Scientist: An isoleucine sits among charged residues on a helix of our target, UniProt B1L550, facing an 89-residue minibinder.

The target sequence is: MRLPEELLERARDIHSEAPSHRIKLDRVGSFGLKVPVEFKGFLLLAEADVWVSLPEGRRGVDLSRQVEAIYELSNPPKDPFSLCREAAISLLEKLNYADSSGVSIRFDAPLQDGESLKYYGVEISSIASDEIINKIRVEILGMTACPCTAELIRAYKSSEIAATHTQRSLGILEVSTKAEHPDPDKLASIIERAMSSPLRTYTKRPDEGGLVIRSLSNARLAEDVVREMIHLFLEEFGHLPEDTHILAAVRSMESVHMHDIYAERSFSLDEIRKEISSH

The starting binder is: SEFTVEAEINGVRIRIEVTVNGREIKITVTIEKDGKRVHTSYGLSDPEKLAKWLEEIERIIKLFGVDPEEVKRLIEEVRRLIEEILERL

Colleague: That is target I89, which meets the binder's first helix. The binder's fourth strand runs beside target D130 and I132 and reaches E180. All structures and binding effects here are computed, and none has been tested experimentally.

Scientist: Each step makes substitutions in the incumbent, the best binder so far. W53→R: good idea or bad idea?

Colleague: Neither, really. Predicted binding holds steady, so W53 stays. This helix position trades packing against target E180 for a salt bridge, while other contacts go, including binder G43's hydrogen bond to E180.

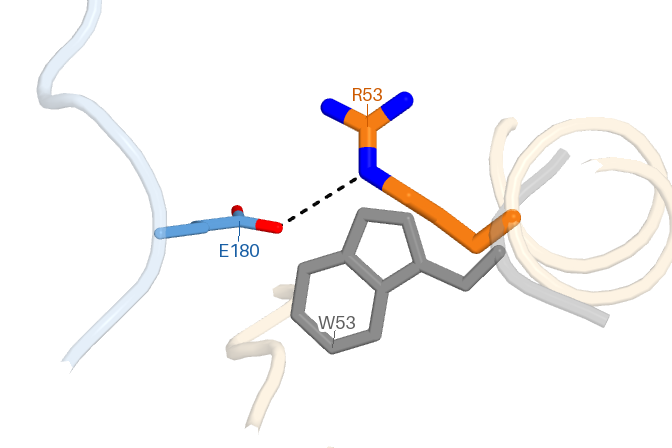
W53→R beside target E180, with the old side chain gray, the new one orange and target residues blue. Only one of the repeated predictions is pictured each time, with dashes for its possible hydrogen bonds; the description keeps to bonds found in a majority of the models.

Scientist: Does the W53→K variant retain less affinity than the incumbent?

Colleague: No, it is predicted to retain about the same, and W53 stays. Lysine also bridges to target E180, but the positive charge of nearby target R85 may cancel the benefit.

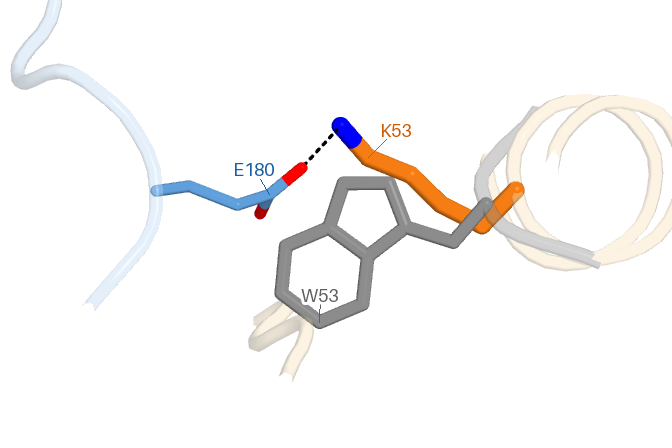
W53→K beside target E180.

Scientist: Any binding penalty from W53→Y?

Colleague: None; it's a slight predicted bonus, and we keep it. Tyrosine only grazes target R85 and E180. The gain may arise elsewhere: binder S41 now hydrogen-bonds to target K178's backbone, and binder K52 forms a salt bridge with target D79.

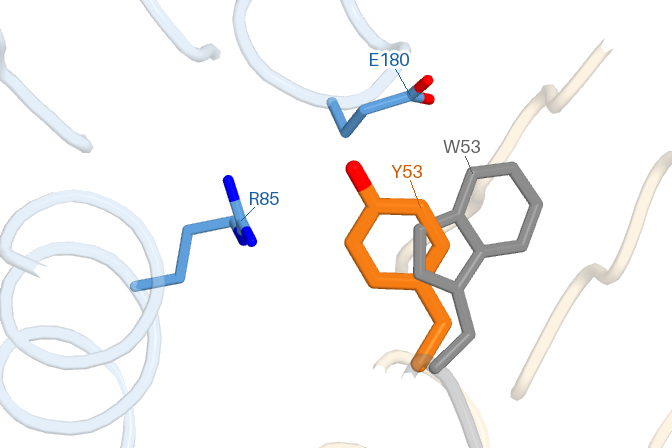
W53→Y with target R85 and E180.

Scientist: If we make H39→Y, do we lose affinity?

Colleague: Yes, predicted affinity falls sharply, so H39 stays. On the fourth strand, histidine makes backbone hydrogen bonds with target D130 and I132 and rests against E131. The variant has no reliable placement, so contacts cannot explain the loss.

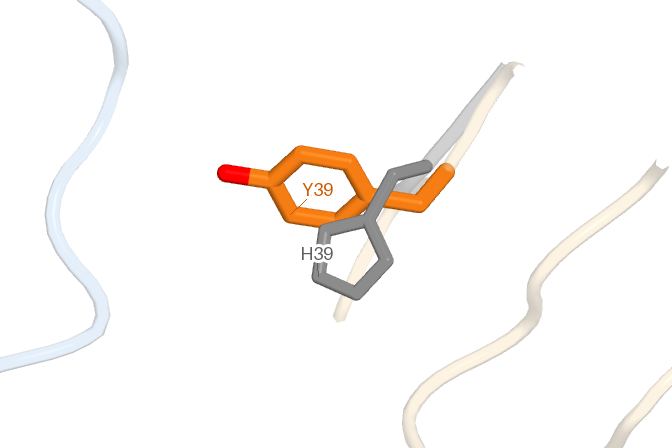
H39→Y, with the old binder overlaid on the new pose.

Scientist: And H39→R, good idea or bad?

Colleague: Good idea: predicted affinity rises, and R39 joins the incumbent. Arginine keeps the same contacts, while binder S41 loses its bond to target K178. A positive charge may suit acidic target D130 and E131, but no new salt bridge appears.

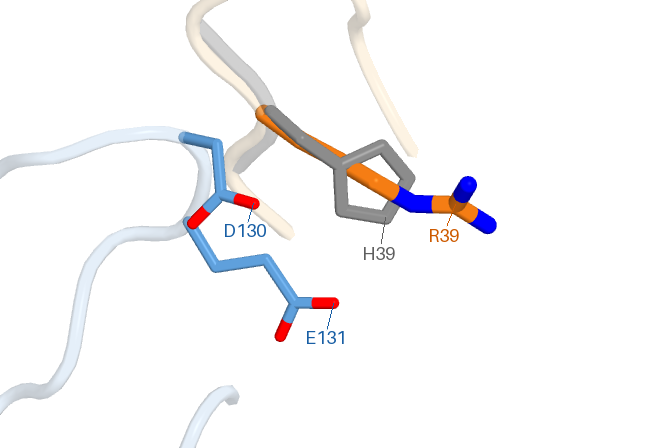
H39→R with target D130 and E131.

Scientist: Does K36→I leave us with less affinity?

Colleague: Yes, less is predicted, so K36 stays. This fourth-strand lysine hydrogen-bonds to the backbone of target loop residues N96 and A98. Isoleucine touches target L92 and N96, but its side chain cannot donate hydrogen bonds, a likely reason for the drop. Binder S41 and Y53 also lose contact with target E180.

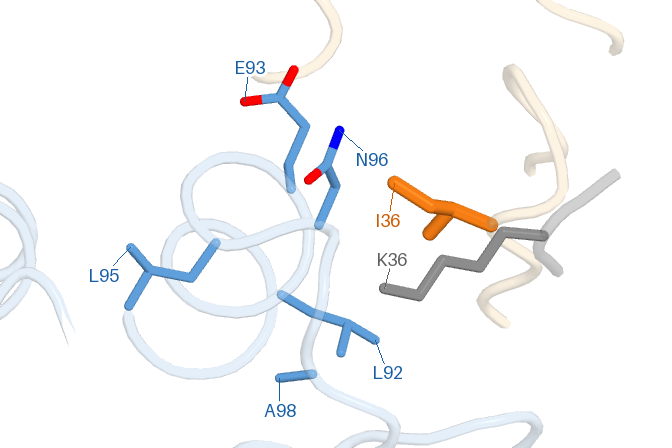
K36→I with target L92, N96 and A98.

Scientist: Any penalty from E24→Q?

Colleague: Yes, a large predicted penalty, and E24 stays. It lies on the third strand without any persistent target contact, yet the variant cannot be placed confidently. The contacts leave this unexplained.

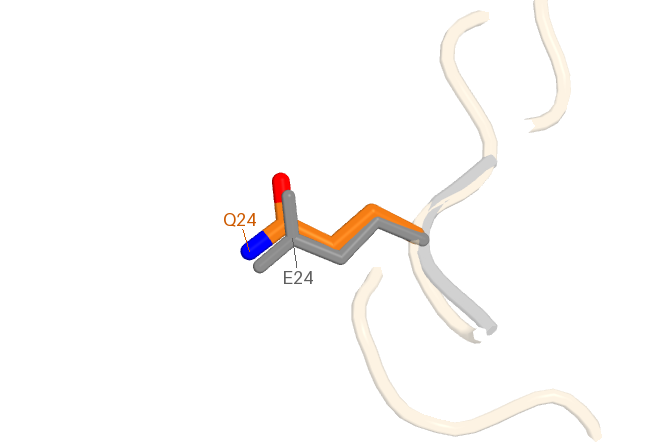
E24→Q, with the old binder superimposed on the new pose.

Scientist: If we make K36→R and T40→F, do we lose affinity?

Colleague: No, we gain slightly in the prediction, and both carry forward. Arginine preserves the bonds to target N96 and A98 and leans on L92. Along the same strand, threonine touches only target I132, whereas phenylalanine spans I89 and I132, plausibly covering more hydrophobic surface. Binder V38, R39 and S41 give up some contact, and neither substitution can be credited alone.

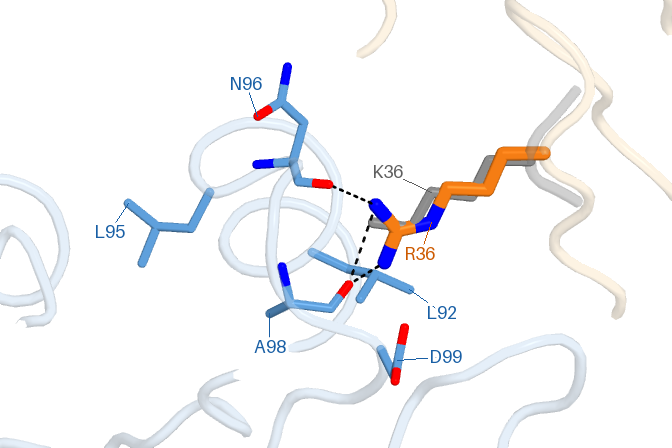
K36→R with target L92, N96 and A98.

Scientist: R39→Y with F64→H: good idea or bad?

Colleague: Bad idea; predicted binding drops steeply, and neither is kept. In the incumbent, R39 pairs with the backbone of target D130 and I132, and helix residue F64 covers target I89 and E93. The variant's pose is too uncertain to interpret. Tyrosine at 39 is suspect, having fared badly alone, but histidine may contribute.

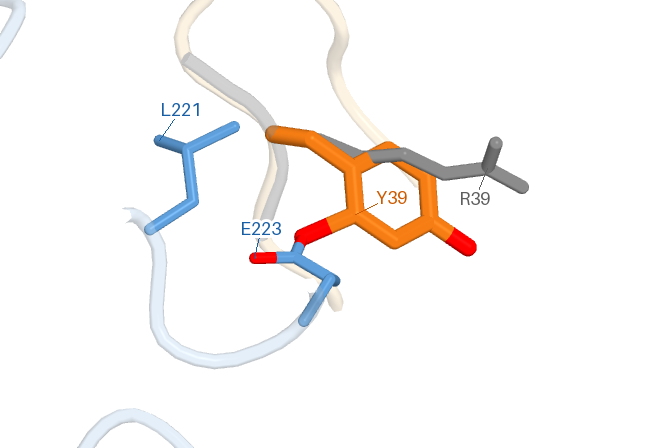
R39→Y with target L221 and E223, the old binder overlaid on the new pose.

Scientist: Does the variant with S41→L and F64→Y retain less affinity?

Colleague: No, it is predicted to hold more, and becomes the incumbent. On the strand, serine's hydrogen bond to target K178 gives way to leucine packing against K178 and A179, plus a backbone bond with E180. Tyrosine keeps phenylalanine's contacts with target I89 and E93. That suggests leucine matters more, though neither is tried separately.

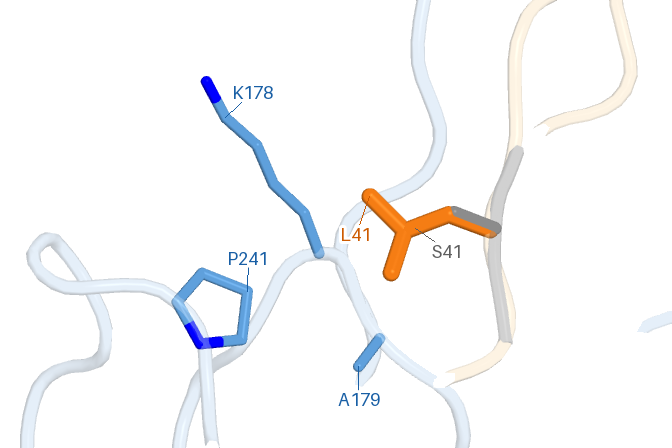
S41→L with target K178, A179 and P241.

Scientist: Any penalty from V38→F, K52→T and Y53→N together?

Colleague: Yes, a heavy predicted penalty, so the incumbent stands. Strand residue 38 expands from target I132 to I89, A128 and E131 as well. But threonine loses the salt bridge to target D79, and asparagine only brushes target E180, where tyrosine packs. Binder R36, R37 and R39 also lose polar contacts, perhaps because the ring displaces their strand.

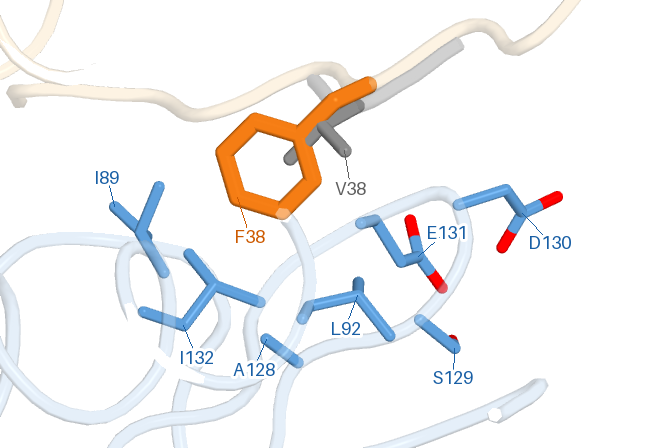
V38→F with target I89, A128, E131 and I132.

Scientist: If we make R36→N, V38→F and L41→Q, do we lose affinity?

Colleague: Yes, modeled affinity falls, and none is kept. The shorter asparagine loses arginine's bonds to target L92, N96 and A98. Glutamine still touches target K178 and A179 but lacks the backbone bond to E180. Binder F38 again spreads widely, while binder F40 loses target I89 and I132, suggesting that the rings compete for space.

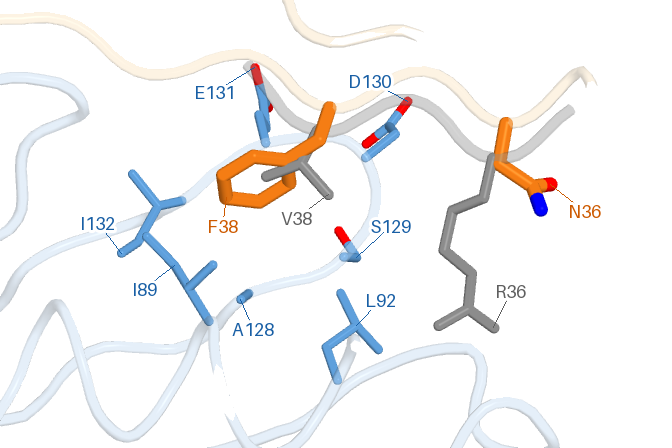
V38→F and R36→N with target I89, L92, A128 and I132.

Scientist: K33→P, F40→L and R59→K: good idea or bad?

Colleague: Bad idea; predicted binding plunges, and the incumbent remains. These substitutions alter third-strand K33's salt bridge to target E93, F40's packing against target I89 and I132, and helical R59's bridge to target E86. Proline could disrupt the strand, but without a trustworthy pose the cause stays open.

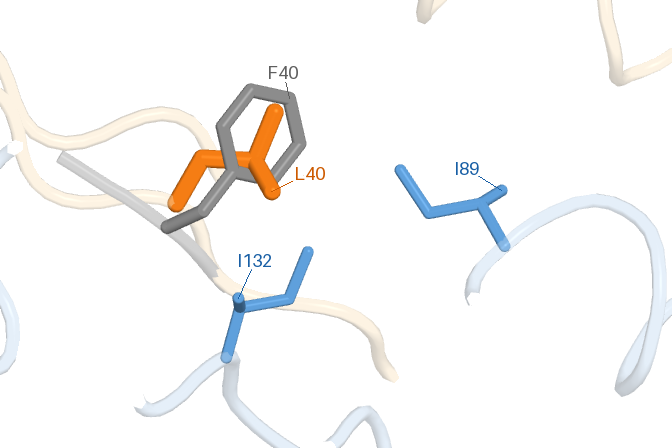
F40→L with target I89 and I132.

Scientist: Does the combination of V38→I, G43→V and L44→I retain less affinity?

Colleague: No, it holds more in the prediction, and all three strand substitutions carry forward. Valine keeps glycine's backbone bond to target E180 and adds packing against A179 and H239. Binder position 38 still meets target I132, and position 44 still skims target E180. The added packing may outweigh the loss of binder R37's bridge to target D130 and binder R39's bond to target I132, though no substitution is isolated.

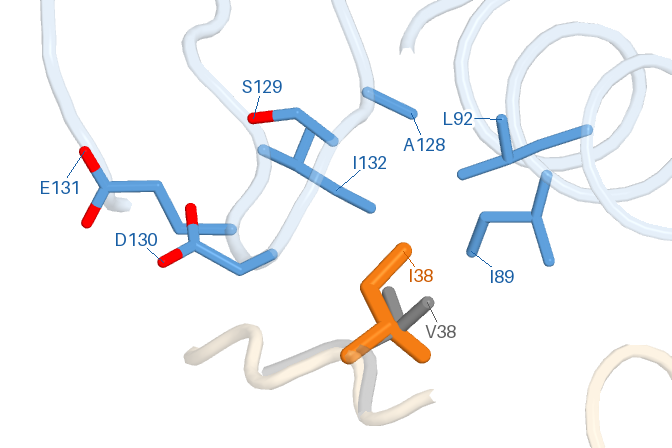
V38→I with target I89, A128 and I132.

Scientist: Any penalty from E56→W?

Colleague: Yes, a large one is predicted, so E56 stays. This helix glutamate hydrogen-bonds to target S82, packs against S82 and E86, and forms a salt bridge with R85. Tryptophan keeps only the hydrogen bond, and binder F40 and K52 lose target I89 and D79, respectively. Removing a negative charge beside target E86 apparently cannot compensate.

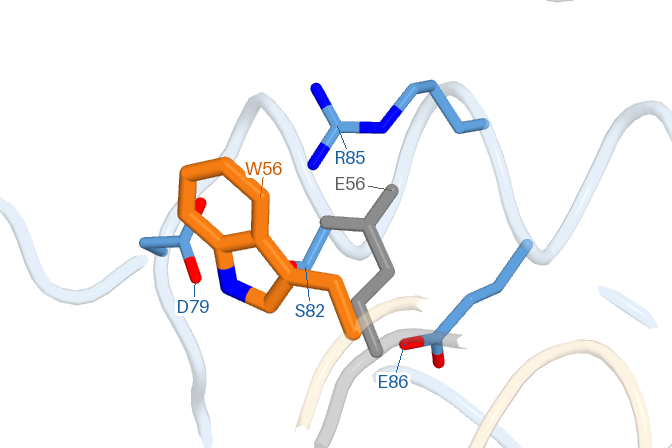
E56→W with target D79, S82, R85 and E86.

Scientist: Which design ranks best overall?

Colleague: The one carrying K36→R, V38→I, H39→R, T40→F, S41→L, G43→V, L44→I, W53→Y and F64→Y. It is predicted to bind far better than the start, with a confidently modeled interface.

Its sequence is: SEFTVEAEINGVRIRIEVTVNGREIKITVTIEKDGRRIRFLYVISDPEKLAKYLEEIERIIKLYGVDPEEVKRLIEEVRRLIEEILERL

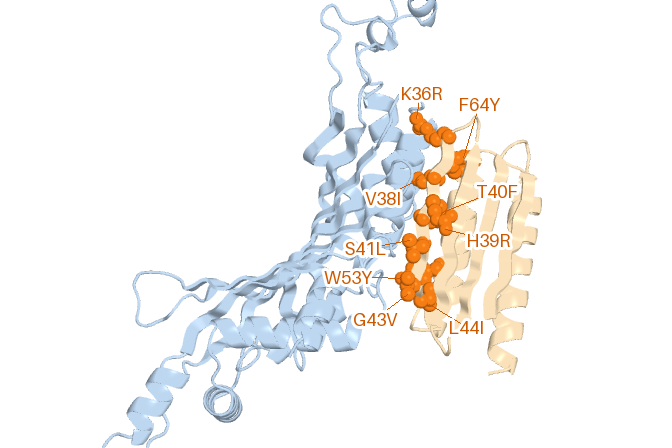
The final complex, with the target pale blue, the binder pale orange and side chains that differ from the start as orange spheres.

Scientist: So what does this target want from a binder?

Colleague: The predictions favor a strand that combines backbone hydrogen bonds to target D130 and E180 with hydrophobic packing. That means a long hydrogen-bond donor at binder position 36 and arginine at 39. It also means an aliphatic residue at 38 and phenylalanine at 40 over target I132, with aliphatic residues at 41 and 43 around target A179, although these preferences come from grouped substitutions.

On the binder's helix, they favor glutamate at 56 facing target R85 and, slightly, tyrosine at 53. The best design also covers target I89 with binder I60 and Y64, and pairs binder K33, K49, K52 and R59 with target E93, D183, D79 and E86, respectively.

In the binder, the predictions argue against tyrosine at 39, tryptophan at 56, isoleucine at 36 and glutamine at 24, and less certainly against phenylalanine at 38 and proline at 33. A larger side chain can touch more of the target while the design as a whole fares worse, so check what its neighbors lose.